Student: The target is a bacterial DUF3786 domain-containing protein: MLGACDVPLTGALITFRELPSGEFYYEPFLKRAQVPLVKTFGLNYELFHAAGEKLGGKGAAMGDVSMSFWPFPKIPVTLLLWREDEEFPPDGNILFDASIKDILPVEDIAFLAGTVVYKLMAFSGV

The starting nanobody, numbered sequentially along its chain, is: QVQLQESGGGLVQPGGSLRLSCSASGSDSDFNAMGWYRQALGKQRELVANITTAGITKYIDSVKGRFTISRDNAKNMVYLQMNSLKPEDTAVYFCNAKLRHWWRPGSYESYWGQGTQVTVSS

Here is the predicted structure of the unmutated complex.
Amino acid sequence: MLGACDVPLTGALITFRELPSGEFYYEPFLKRAQVPLVKTFGLNYELFHAAGEKLGGKGAAMGDVSMSFWPFPKIPVTLLLWREDEEFPPDGNILFDASIKDILPVEDIAFLAGTVVYKLMAFSGV
Amino acid sequence: QVQLQESGGGLVQPGGSLRLSCSASGSDSDFNAMGWYRQALGKQRELVANITTAGITKYIDSVKGRFTISRDNAKNMVYLQMNSLKPEDTAVYFCNAKLRHWWRPGSYESYWGQGTQVTVSS
Repeated sequence: MLGACDVPLTGALITFRELPSGEFYYEPFLKRAQVPLVKTFGLNYELFHAAGEKLGGKGAAMGDVSMSFWPFPKIPVTLLLWREDEEFPPDGNILFDASIKDILPVEDIAFLAGTVVYKLMAFSGV
Repeated sequence: QVQLQESGGGLVQPGGSLRLSCSASGSDSDFNAMGWYRQALGKQRELVANITTAGITKYIDSVKGRFTISRDNAKNMVYLQMNSLKPEDTAVYFCNAKLRHWWRPGSYESYWGQGTQVTVSS
């Protein structure tokens, strides 16, 4: 993590699979982070927002409902959800600033995303 | 360019089983949802089942308990296990994949396969 404070944000958001070696760690990322996010909050957006505010998150204008978090000062993590419709159940994703590839190895990024989601679940009382 | 390829259709007797498969090629894109629709002769295409990357599913009532949808996210594959097949399940079954855009609500791109015939007859 040396030099993390010196890596500038790009402003370009990417998914986990877009990371170098993201494909190899995609299933752990889904299990640790994306699946729990959607299963816990996908039908309860008020709970998502309330827990996110307790964790110090900020609303974002992405998907149907979204919030950004700063587990480290220069490492934002954005969680988003899409509402169900008549054909599809609810869904979600997790976005990172593209600078993250220069700060953390992909396995640690998956762990970090899971930590943010786990803390949200703890603040929601689930 | 995304291409979807179905397989596993065929002729089966009532009460029988089939397993449909669909592969997405031409992209390693994160499809938010994949699923199956069907169209019987002279009828409109209808949803059968959909599944998200998180494994959350939606089925029409007429197939609940008989059909099971599953997916392999890493391979962009979706499967439909069809058990206890009935003549009314006879249709062309289409694979569908959807990409949702994180920068705007409610929108997605939809991709369709060519279809595979399922016929349930004595």

All structures and binding outcomes here are computed rather than measured.

Does the binder replacement Thr57Met tend to improve or spoil binding?

Tutor: It is predicted to do neither. Both side chains at this CDR2 position only graze the target's Pro89, so we keep the starting design as the incumbent.

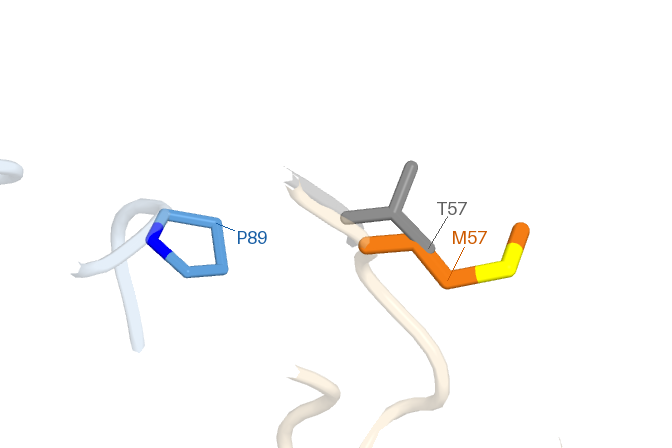
Thr57Met near target Pro89, with the old side chain gray, the new one orange and target residues blue. Only one of the repeated predictions is pictured each time, with dashes for its possible hydrogen bonds; some don't hold up in repeat predictions, and the text doesn't count them.

Student: With Thr53Met, does the binder hold on any differently?

Tutor: Yes, its predicted hold weakens. Thr53 in CDR2 hydrogen-bonds to Gln34 on a target helix, whereas the methionine candidate has no reliable modelled placement. The longer side chain may not fit.

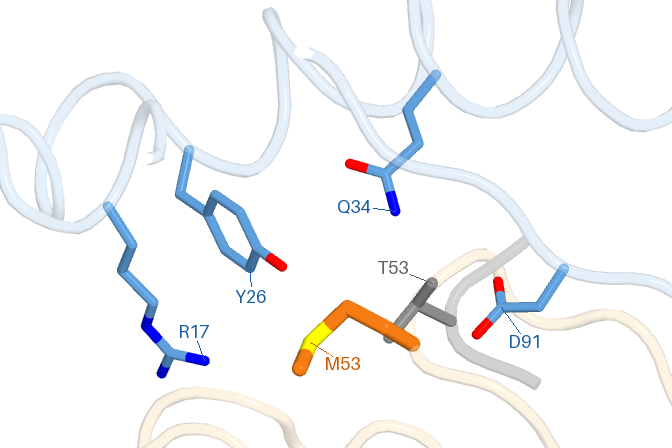
Thr53Met with target Arg17, Tyr26, Gln34 and Asp91.

Student: Is Ser29Gly going to bind worse?

Tutor: No, about equally in the predictions. Neither serine nor glycine at this CDR1 position makes lasting contact with the target.

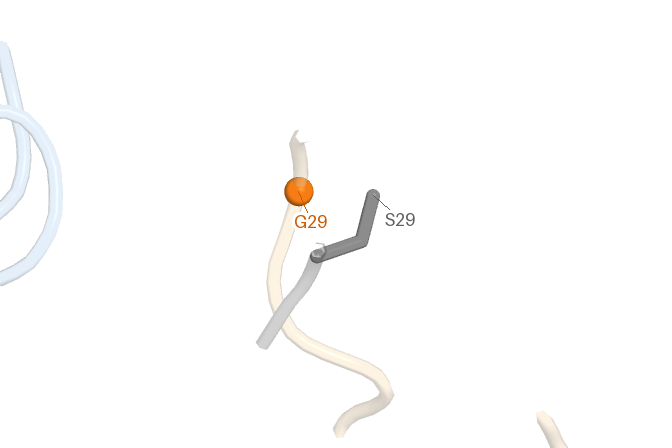
Ser29Gly, with no target residue close enough to draw.

Student: Is it correct that Ser29Glu outperforms the incumbent?

Tutor: No, predicted performance is on par. Glutamate finds no steady partner either, which suggests this position contributes little.

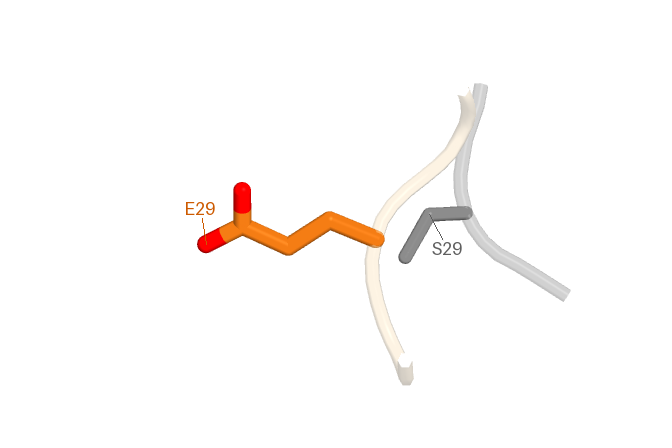
Ser29Glu, with no target residue within drawing range.

Student: Which binds more tightly, Ala54Asp or the incumbent?

Tutor: The incumbent, by a wide predicted margin. Ala54 in CDR2 rests against the target's helical Val35, and with aspartate the binder's position becomes uncertain. A larger, charged group probably suits this close hydrophobic contact poorly.

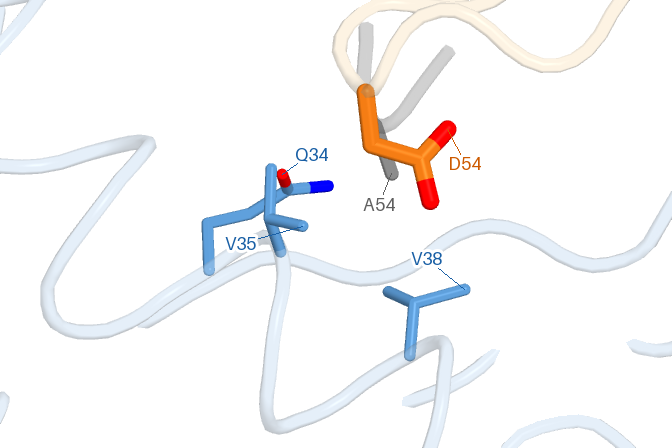
Ala54Asp with target Gln34, Val35 and Val38.

Student: Does Asn50Thr tend to help or harm binding?

Tutor: Neither, by prediction. Threonine preserves this CDR2 position's hydrogen bond to the backbone of target Glu87. The binder's Lys58 stops touching Glu87, and its Thr53 loses the bond to Gln34, so that bond alone is unlikely to explain the Thr53Met result.

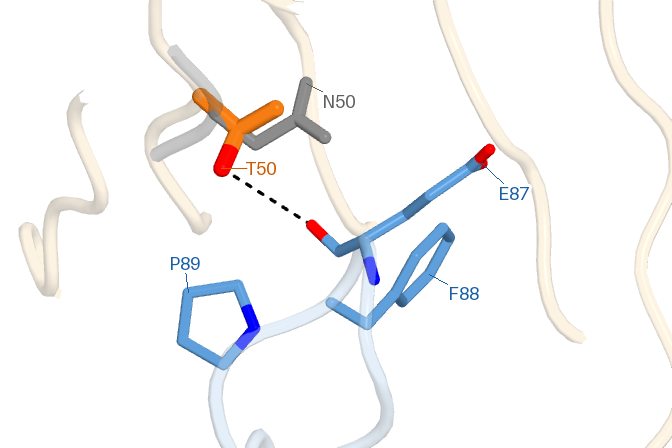
Asn50Thr with target Glu87, Phe88 and Pro89.

Student: If we swap in Arg100Phe, does the hold change?

Tutor: Yes, it is predicted to strengthen. Arg100 in CDR3 lies against target Trp82 and forms a salt bridge with Asp85. Phenylalanine gives up the bridge but touches both Trp82 and Phe88, and joining those aromatic rings plausibly outweighs the loss. Other contacts shift too: binder Asn32 gains contact with Trp82 and a hydrogen bond to Asp91, and binder Thr52 bonds to the Pro90 backbone. This candidate becomes the incumbent.

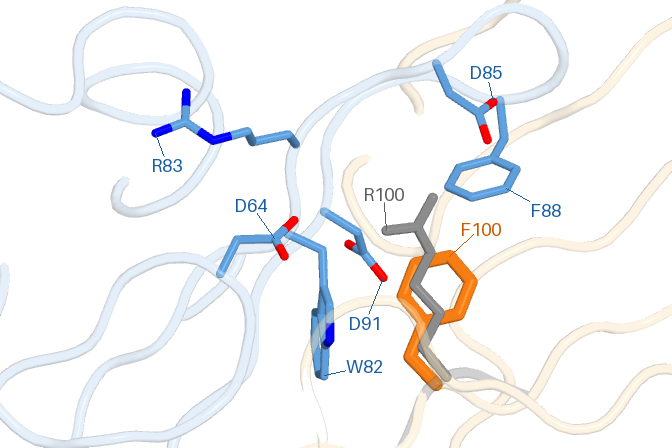
Arg100Phe with target Asp64, Trp82, Arg83, Asp85, Phe88 and Asp91.

Student: Will Pro105Tyr bind worse?

Tutor: Yes, it is expected to. Pro105 in CDR3 only brushes target Gly63 and Asp64. Tyrosine makes fuller contact with Asp64, but the recently gained Asn32–Trp82 contact and Thr52–Pro90 bond disappear. Proline's rigidity may help shape the loop.

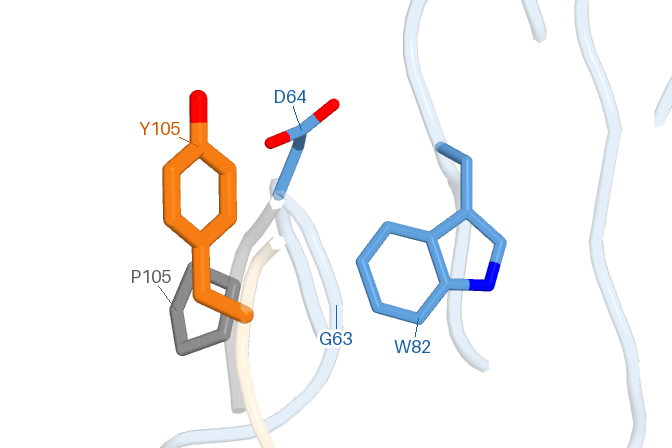
Pro105Tyr with target Gly63, Asp64 and Trp82.

Student: Is it fair to say Asp30Leu beats the incumbent?

Tutor: No, it is predicted to underperform. Leucine keeps this CDR1 position's contact with target Arg17 and adds Tyr26, but binder Ala54 leaves Val35 and Val38, and the Thr52–Pro90 bond goes. An acid likely suits the positive Arg17 better; the two form a salt bridge in the starting design.

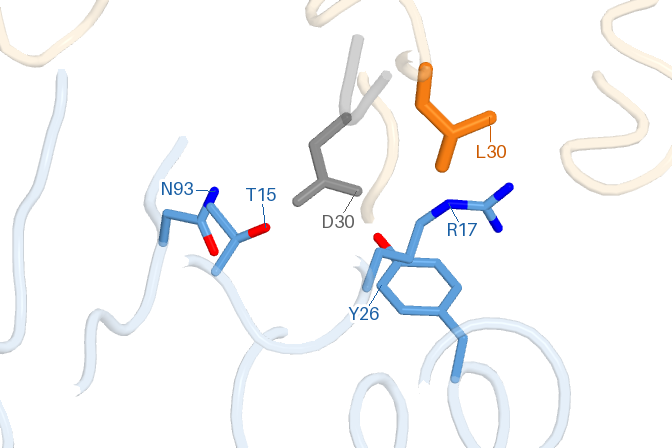
Asp30Leu with target Thr15, Arg17, Tyr26 and Asn93.

Student: Compare Phe100Ser with the incumbent: which binds more tightly?

Tutor: The incumbent does, in the predictions. Serine scarcely reaches target Trp82 and loses Phe88, while the Asn32–Trp82 contact and Thr52–Pro90 bond vanish. That suggests phenylalanine's advantage comes from its ring, beyond simply removing arginine's charge.

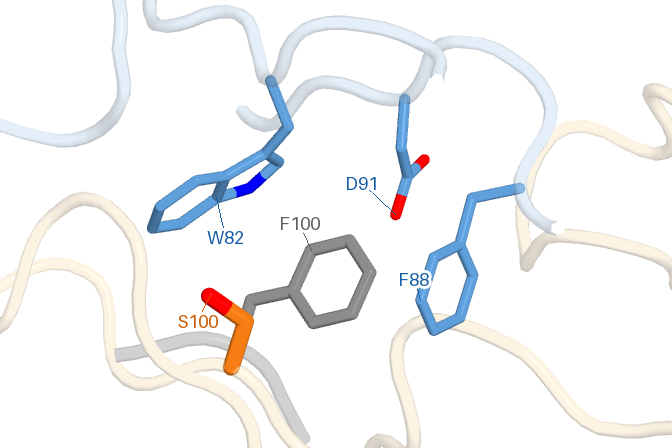
Phe100Ser with target Trp82, Phe88 and Asp91.

Student: Does Ile56Met tend to improve binding or spoil it?

Tutor: It is predicted to improve it, and becomes the incumbent. Both residues at this CDR2 position lie against target Pro89 and Pro90, so the direct contacts don't explain the gain. Flexible methionine may let its neighbours settle differently: binder Lys58 trades contact with Glu86 and Glu87 for a salt bridge to Glu84, and binder Asn32 trades Trp82 for a hydrogen bond to Asn93.

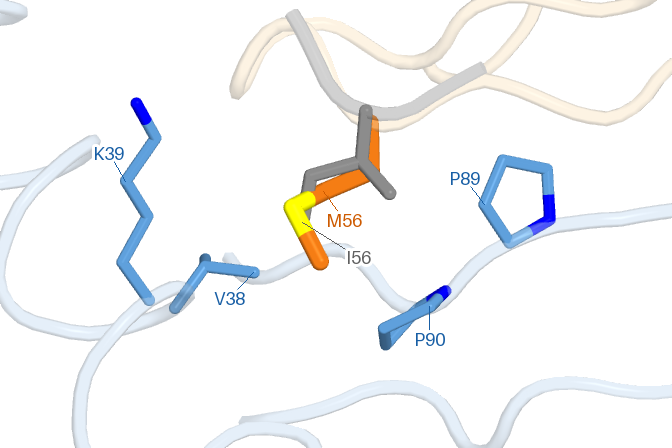
Ile56Met with target Val38, Lys39, Pro89 and Pro90.

Student: Does the binder hold on differently with Asn32Trp?

Tutor: Yes, it loses some of its modelled hold. Asn32 in CDR1 hydrogen-bonds to target Asp91 and Asn93, while tryptophan merely leans on Asp91. Binder Asp30 also loses Tyr26, and the Thr52–Pro90 bond breaks. This polar patch seems to prefer a compact hydrogen-bonding partner.

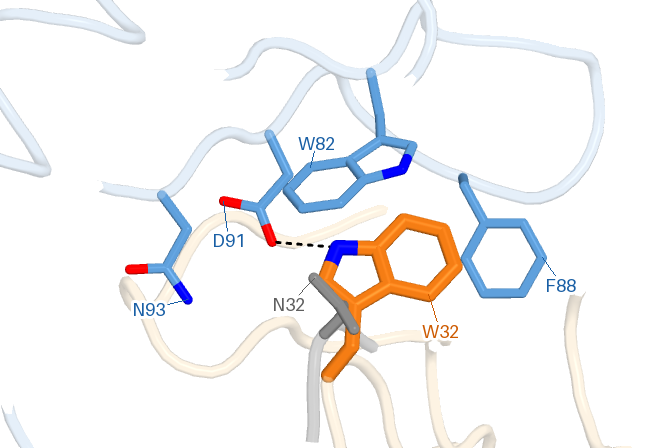
Asn32Trp with target Trp82, Phe88, Asp91 and Asn93.

Student: Is Thr52Val going to bind worse?

Tutor: No, better by prediction, so we carry it forward. Valine has nearly threonine's shape and keeps this CDR2 position against target Pro89 and Asp91, though it cannot make the hydroxyl's bond to the Pro90 backbone. Binder Met56 gains Val38, and Lys58 regains Glu87. Nonpolar fit apparently matters more here, so losing that bond may have been incidental in the earlier candidates.

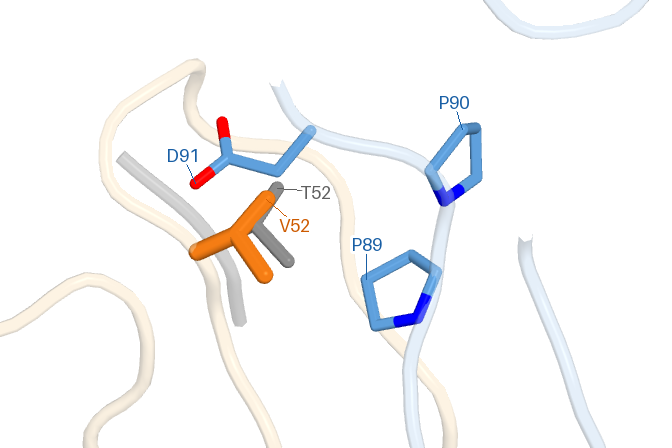
Thr52Val with target Pro89, Pro90 and Asp91.

Student: Would you say Trp103Tyr outperforms the incumbent?

Tutor: Yes, it is predicted to, and it takes over. Trp103 in CDR3 has no consistent target contact, whereas tyrosine settles against Met62. Binder Pro105 also closes on Gly63, although Trp102 loses Trp82. The smaller ring probably fits this target loop more easily.

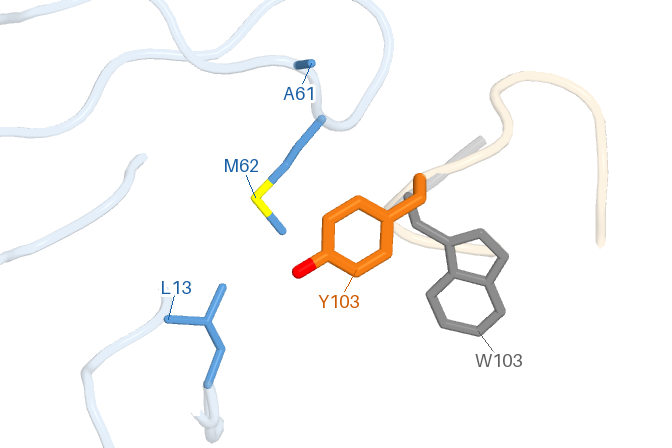
Trp103Tyr with target Leu13, Ala61 and Met62.

Student: Between Ala54Met and the incumbent, which binds more tightly?

Tutor: The incumbent, and the predicted gap is large. Methionine keeps alanine's contacts with target Val35 and Val38 and adds Gln34 and Asp91. However, binder Thr53 shifts from Leu30 to Tyr26, Met56 loses Lys39, and Asn32 loses its bond to Asn93. Since aspartate also fares badly here, limited room is the likely common cause.

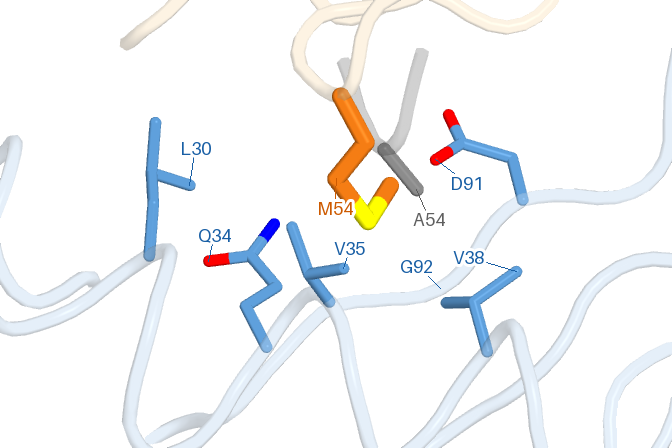
Ala54Met with target Leu30, Gln34, Val35, Val38, Asp91 and Gly92.

Student: Which design is best overall?

Tutor: The one carrying Thr52Val + Ile56Met + Arg100Phe + Trp103Tyr. It is predicted to bind far better than the starting design, with a confidently modelled interface: QVQLQESGGGLVQPGGSLRLSCSASGSDSDFNAMGWYRQALGKQRELVANIVTAGMTKYIDSVKGRFTISRDNAKNMVYLQMNSLKPEDTAVYFCNAKLFHWYRPGSYESYWGQGTQVTVSS

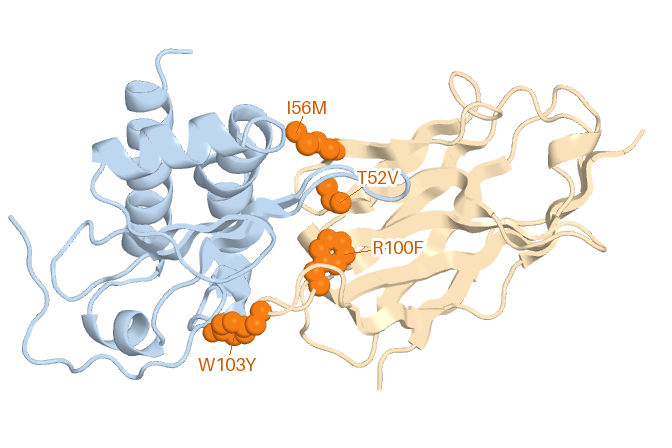
The whole final complex, with the target pale blue, the binder pale orange and side chains that differ from the start as orange spheres.

Student: What does this target want from a binder?

Tutor: The predictions favor aromatic rings in CDR3: Phe100 against the target's Trp82 and Phe88, and Tyr103 against its Met62. Binder Trp102, never varied, covers a largely hydrophobic patch including Leu13, Met62, Leu80 and Leu95. In CDR2, they favor nonpolar Val52 and Met56 around target Pro89, with compact Thr53 and tiny Ala54 facing the helical surface.

Polar partners complete the modelled interface: binder Asp30 for target Arg17, Asn32 for Asn93, and Tyr37, Asn50 and Lys58 for the acidic loop from Glu84 to Glu87. Binder positions 29 and 57 tolerate the replacements tried, and 50 accepts threonine.

The predictions argue against enlarging binder residues 32, 53 and especially 54, putting leucine at 30 or serine at 100, and exchanging Pro105 for tyrosine. They favor side chains that fit without displacing their neighbours, even over ones that touch more of the target.